Interviewer: The target is a Klosneuvirinae riboflavin kinase: MEFPIRTSGVVIHGFGRGSKQLGFPTANLDIHIDNCDNGVFYGYANLPNEPKQKMVMSIGNNPHFENINKTYEVHILKNYDNDFYGEILTIEILGKIRDMKKFNSLDELIKAIEEDIEYAINKLNIKI

The starting binder is a nanobody: QVQLVESGGGLVQPGGSLRLSCAASGFDISIGIVGWYRQAPGKQRELVARFTSSGRTNYADSVKGRFTISGDNAKNTVYLQMNSLKPEDTAVYYCNALEPSGDGPWGVDEYWGQGTQVTVSS

Folding the sequences together gives this model.
């Protein structure tokens, strides 16, 4: 993959996954990125006419057999009062944090997500 | 196949107690997050209590001090001890479980039980 990658897509409903219940709400994007790896990525995201915000992004496999396409999930490092399904989200992907990893417990997954966020913040804060 | 089976619901007078059980199969309660939600007629489903594999608990403000969530790893069962029950605790109580999935870097699978009715009435 060659960075940066800039694209926009409609925010759609996810496949009923529970990451929001873990405190990491995500926006699922209806997009396609050619030749992309699975993994966790960092960069920026913005809604129309809004300043860009730091984000972390998960790219993974679609869990349903009818959909072999990838899933694109964005966690924006800003709290929003309302959902924005149907809005267009613009993203700029600047780098990869890690590959996919299997977890033996949900606590390990939560810790890994927290580390992903910290990595992204550190990388993005050194850009001036 | 993951199954969550709730039991222990019933009719109880105000001030009484009940103990709900959530027996899990195909899911290891020691590695996931297991919790209880409730839904009263005409209301949205709300979190009651949640227990993490790290031993943290989280309770709704309305039940703090009255309800206790606990687990028995040997029986793969999670309990909700409900004391000092009030009419407003009347609801269907659902067991909920979360575990890691292999589908993506943040993958989580979610499971629900069928629910057990709790009715607090004189």
């Amino acid at each position: 993959m060659e960075f940066p990658i800039r694209t926009s897509g409609v925010v759609i409903h996810g496949f009923g996954r529970g990451s929001k219940q873990l405190g990491f709400p995500t926006a699922n994007l209806d997009i396609h990125i050619d030749n992309c790896d699975n993994g966790v990525f960092y960069g920026y995201a913005n809604l129309p006419n809004e300043p860009k915000q730091k984000m972390v992004m998960s790219i993974g496999n679609n869990p349903h057999f009818e959909n072999i396409n990838k899933t694109y999930e964005v966690h924006i490092l800003k709290n929003y009062d309302n959902d924005f399904y149907g809005e267009i989200l613009t993203i700029e992907i600047l780098g990869k944090i890690r590959d996919m990893k299997k977890f033996n417990s949900l606590d390990e997954l939560i810790k890994a997500i927290e580390e992903d966020i910290e990595y992204a913040i550190n990388k993005l804060n050194i850009k001036i | 196949q993951v199954q969550l089976v709730e039991s222990g619901g019933g009719l109880v007078q105000p001030g009484g107690s009940l103990r709900l059980s959530c027996a899990a199969s195909g899911f290891d309660i020691s590695i996931g997050i297991v919790g209880w939600y409730r839904q009263a007629p005409g209301k949205q489903r709300e979190l009651v209590a949640r227990f993490t594999s790290s031993g943290r608990t989280n309770y709704a403000d309305s039940v703090k001090g009255r309800f206790t969530i606990s687990g028995d790893n040997a029986k793969n069962t999670v309990y909700l001890q409900m004391n000092s029950l009030k009419p407003e605790d009347t609801a269907v109580y659902y067991c909920n479980a979360l575990e890691p999935s292999g589908d993506g870097p943040w993958g989580v699978d979610e499971y629900w039980g069928q629910g057990t009715q709790v009715t607090v009435s004189s």

Where do they meet?

Designer: Numbering each chain sequentially, the binder's CDR3 lies against target strands around Val40 and Ser58, while CDR1 and CDR2 meet the helix carrying target Leu106 and Asp107. All structures and outcomes here are computed, not measured.

Interviewer: Does D103N+P105Y bind more tightly or more loosely?

Designer: More loosely, by prediction. In CDR3, Asp103 forms a salt bridge with target Arg17, and Pro105 nestles against target Val40, Ile59 and Met100. The variant has no reliable pose, and either edit could be responsible.

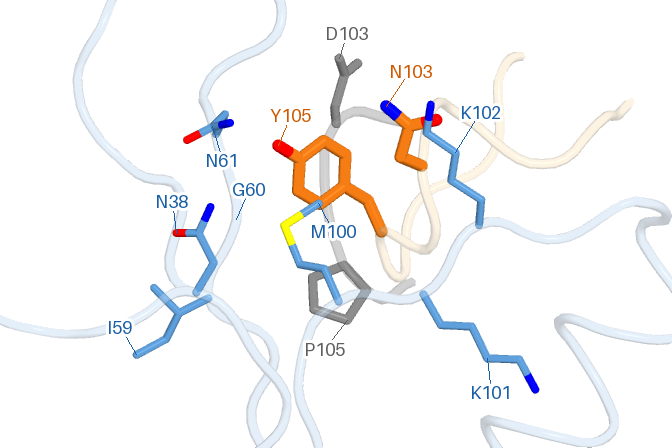
D103N+P105Y overlaid on the earlier pose near target Asn61 and Met100, with old side chains gray, new ones orange and target residues blue. Throughout, dashed lines are the polar contacts of just the one model drawn; the text goes by what most predictions agree on, which may be fewer bonds.

Interviewer: Is P100L worth pursuing?

Designer: No, predicted binding is worse. CDR3's Pro100 rests against target Phe103, Ser105 and Leu106. Leucine cannot be placed confidently; perhaps the loop needs proline's rigidity.

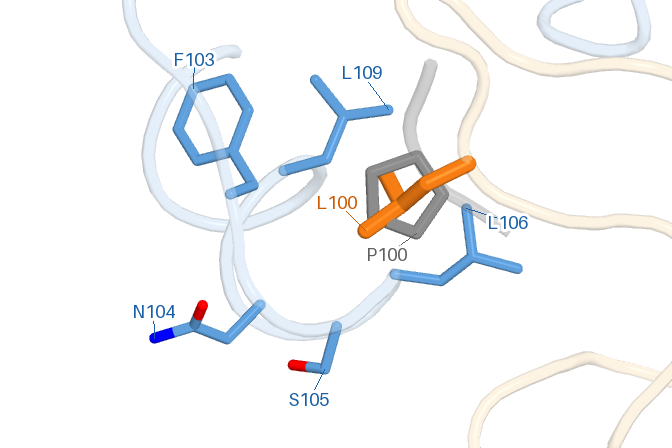
P100L beside target Phe103, Ser105 and Leu106.

Interviewer: Does G32P+G107L strengthen or weaken the complex?

Designer: It weakens the modelled complex greatly. Gly32 in CDR1 and Gly107 in CDR3 only graze target Leu106 and Leu109, respectively. No dependable pose emerges. Either glycine may allow a backbone shape its replacement cannot.

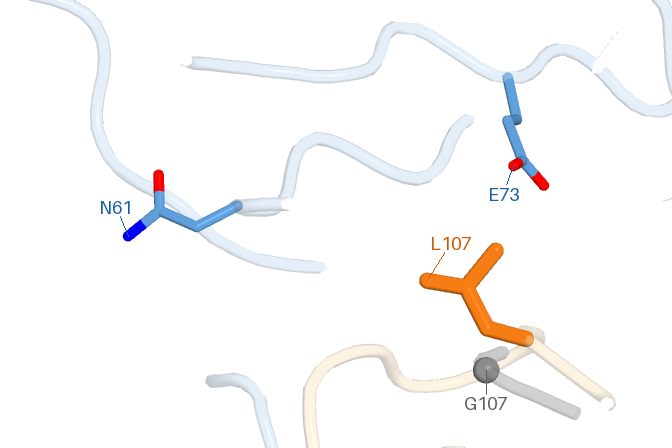
G107L near target Asn61 and Glu73.

Interviewer: How would I31T change engagement?

Designer: Predicted engagement is about unchanged, so the starting design remains the incumbent. Like isoleucine, this CDR1 threonine touches target Ser105 and hydrogen-bonds to target Leu106 backbone to backbone, which needs no particular side chain. Binder Asp109 loses its salt bridge to target Arg17 at no apparent cost.

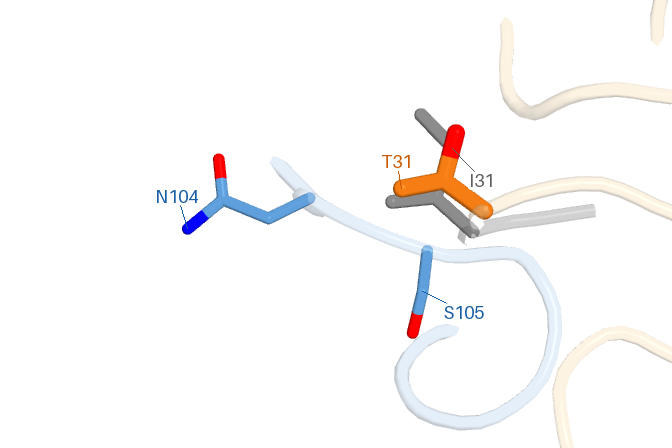
I31T beside target Asn104 and Ser105.

Interviewer: Tighter or looser with G32W+S53H?

Designer: Far looser, the prediction says. CDR2's Ser53 hydrogen-bonds to target Asp107, and binder Gly32 sits by target Leu106. Both edits add bulk, so crowding is plausible, but no trustworthy pose confirms it.

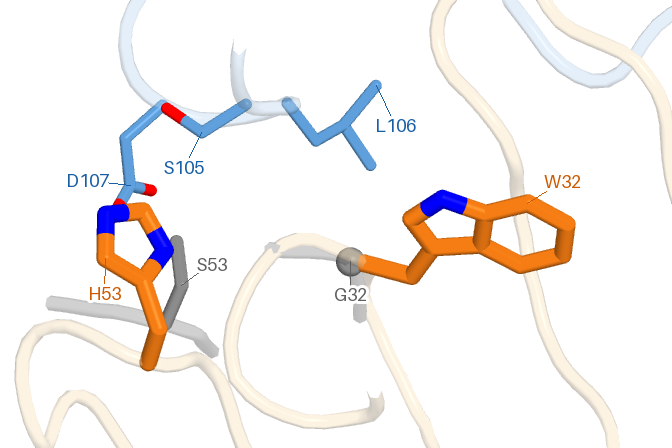
G32W+S53H overlaid on the earlier pose near target Leu106 and Asp107.

Interviewer: Is L98F promising?

Designer: No, it is expected to bind much worse. CDR3's Leu98 fits against target Gln21 and Leu106. The variant's placement is uncertain; a rigid aromatic ring may not fit where branched leucine does.

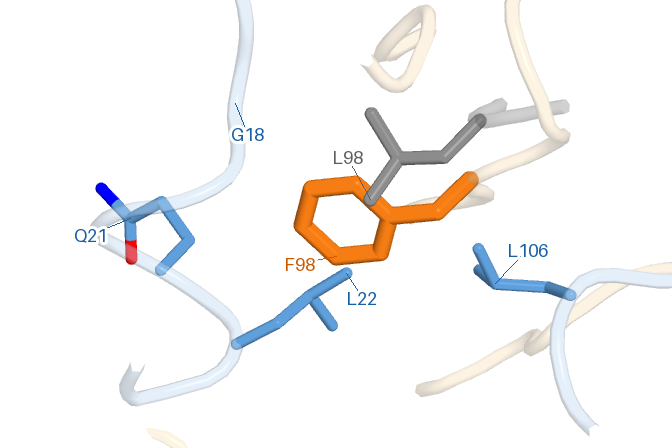
L98F among target Gln21, Leu22 and Leu106.

Interviewer: What does W106M+V108Q do to the complex?

Designer: It sharply weakens the predicted complex. CDR3's Trp106 fills a pocket including target Thr26, Val40, Val56, His75 and Ile113, and hydrogen-bonds to target Asp116. Binder Val108 contacts target Gly18 and Leu106. The pair removes a large ring and makes a greasy contact polar, leaving no credible pose.

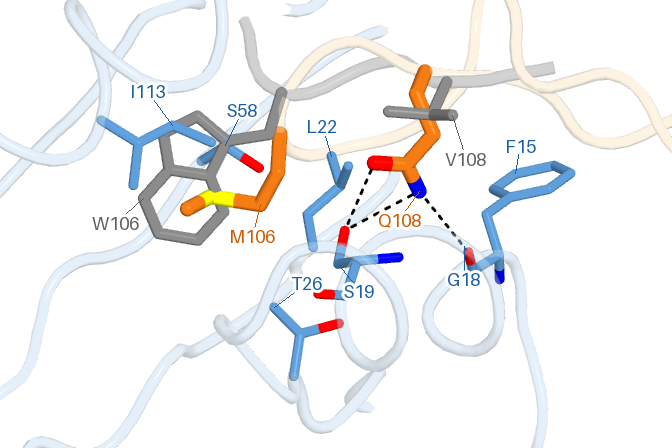
W106M+V108Q near target Gly18, Thr26 and Ile113.

Interviewer: How does R50H affect engagement?

Designer: Computed engagement falls steeply. Arg50 reaches from CDR2 to hydrogen-bond with the backbone of target Gln21. The new pose is unresolved, but shorter histidine probably cannot span that gap.

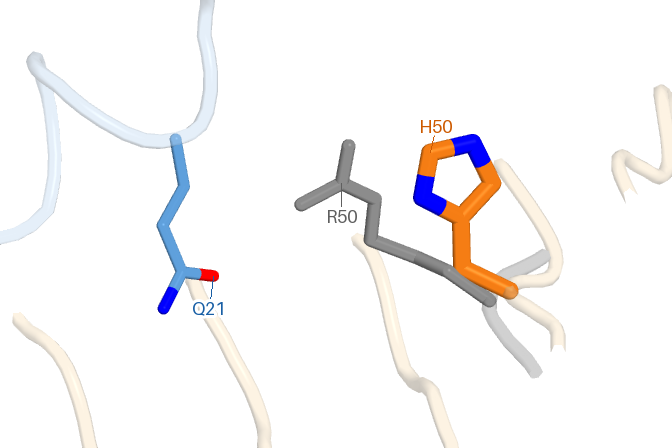
R50H near target Gln21.

Interviewer: Does I31T+D103S bind more tightly or more loosely?

Designer: More tightly in the prediction, making it the incumbent. Thr31 keeps isoleucine's contacts. Ser103 retains the backbone hydrogen bond to target Asn61 but gives up target Arg17 and Pro63. Binder Glu110 now forms the salt bridge to Arg17, which binder Asp109 also releases. Binder Val108 gains target Leu22, while framework Tyr37 loses its hydrogen bond to target Gln21. Since I31T alone is neutral, D103S probably helps, though possibly only in combination.

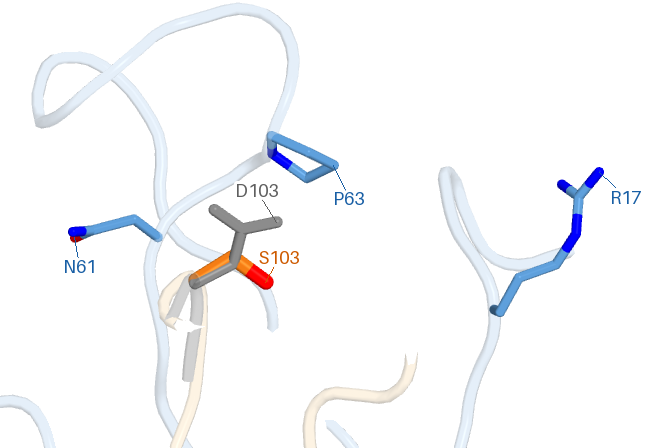
D103S beside target Arg17, Asn61 and Pro63.

Interviewer: Is S53M worth adding?

Designer: No, predicted binding drops heavily. The incumbent's Ser53 only brushes target Asp107, so lost contacts explain little. There is no convincing pose; a long hydrophobic chain may sit poorly beside that charge.

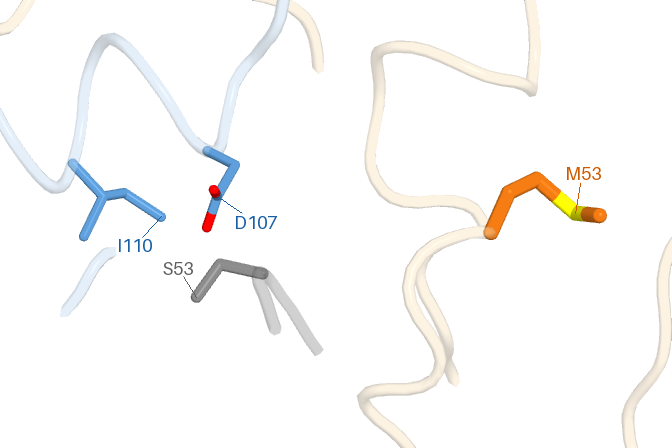
S53M overlaid on the earlier pose near target Asp107 and Ile110.

Interviewer: Does W106M alone strengthen or weaken the complex?

Designer: It weakens it severely in the model, with no reliable pose. This step isolates the tryptophan. Methionine is hydrophobic too, but lacks the broad ring to fill the pocket and the NH to donate to target Asp116, which likely explains the loss.

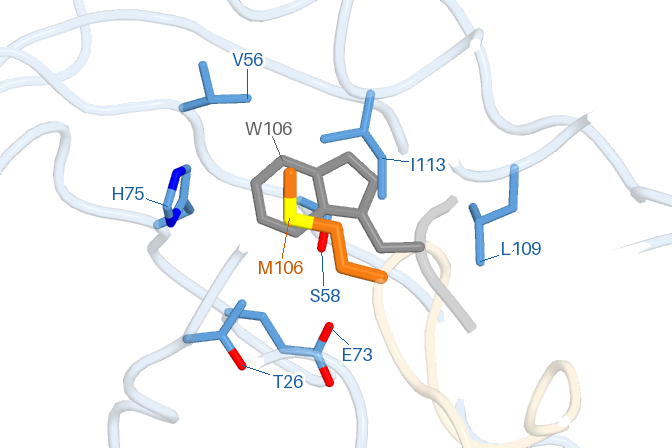
W106M among target Thr26, Val56, His75 and Ile113.

Interviewer: How would G102A+P105L change engagement?

Designer: It is predicted to weaken markedly. CDR3's position 102 stays peripheral, skimming target Lys102 instead of Met100. Leu105 moves to target Gly60 and Glu73, abandoning proline's packing and its backbone hydrogen bond to target Arg98. Binder Ser103 also loses target Asn61. The loop seems displaced, though neither edit can be blamed individually.

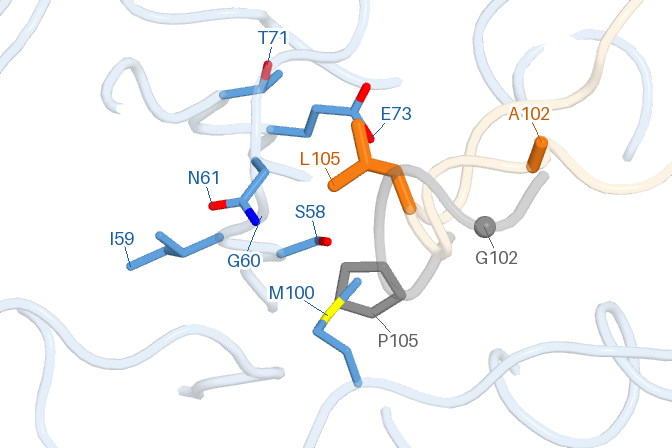
G102A+P105L near target Gly60, Glu73 and Met100.

Interviewer: Is S53R+S103L tighter or looser?

Designer: Much looser, as computed. Arginine might complement target Asp107, and leucine could in principle keep serine's backbone bond to target Asn61, but no confident arrangement appears. Bulk at either position may be the trouble.

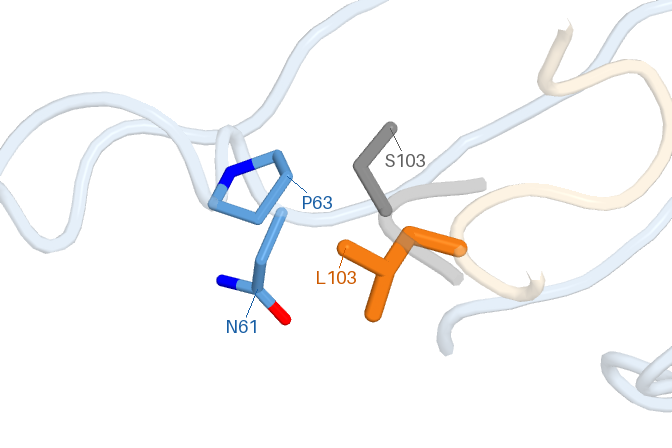
S103L near target Asn61 and Pro63.

Interviewer: Does I33L merit pursuing?

Designer: Yes, predicted binding improves, and it joins the incumbent. This CDR1 residue leans on target Leu106 before and after. The gains are in CDR2, where Thr52 now hydrogen-bonds to target Asp107, and both Thr52 and Ser54 pack against it. Leucine's different branching may let that loop settle closer.

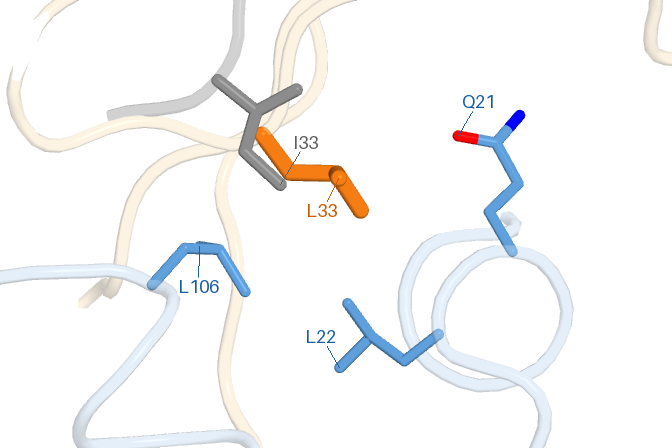
I33L beside target Gln21, Leu22 and Leu106.

Interviewer: Does G107V strengthen or weaken the complex?

Designer: It weakens the modelled complex considerably. Valine still only grazes target Leu109, and now Arg17. Meanwhile, binder Ser103 loses its bond to target Asn61, and binder Pro105 leaves target Gly39 and Ile59. Branching here probably distorts CDR3, consistent with the earlier leucine pair.

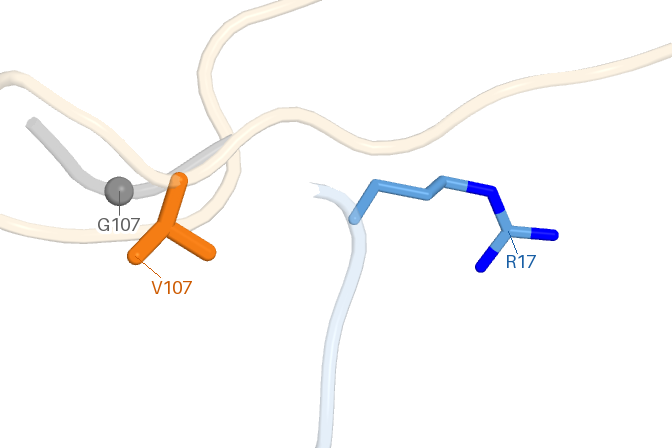
G107V near target Arg17.

Interviewer: Which design comes out best?

Designer: I31T+I33L+D103S, predicted to bind far better than the start, with a moderately confident interface: QVQLVESGGGLVQPGGSLRLSCAASGFDISTGLVGWYRQAPGKQRELVARFTSSGRTNYADSVKGRFTISGDNAKNTVYLQMNSLKPEDTAVYYCNALEPSGSGPWGVDEYWGQGTQVTVSS

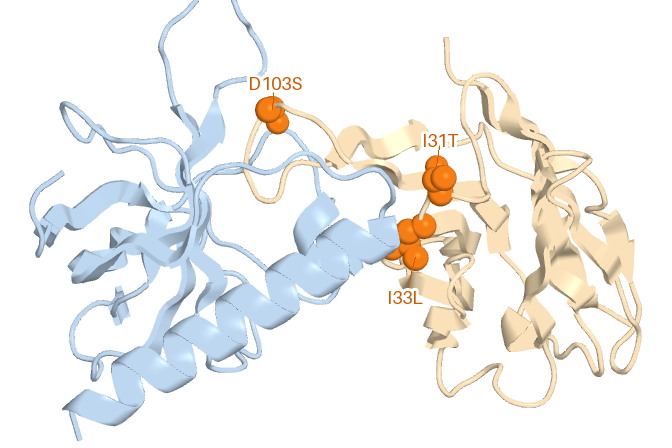
The final complex, with the target pale blue, the binder pale orange and changed side chains as orange spheres.

Interviewer: What does this target want from a binder?

Designer: The predictions favor a CDR3 with Trp106 filling the pocket and bonding to target Asp116, compact prolines at 100 and 105, glycine at 107 and, probably, a small residue at 103. Target Leu106 suits aliphatic partners, here binder Leu33 and Leu98. Target Asp107 suits small hydroxyl groups, from binder Thr52 and Ser54, and binder Arg56 pairs with it and target Glu114. Binder Arg50 supplies the reach to target Gln21, while binder position 31 tolerates isoleucine or threonine.

The predictions argue against shortening Arg50, replacing Trp106, or adding bulk at binder positions 53, 98 and 107. Even residues making little contact may have no room to grow.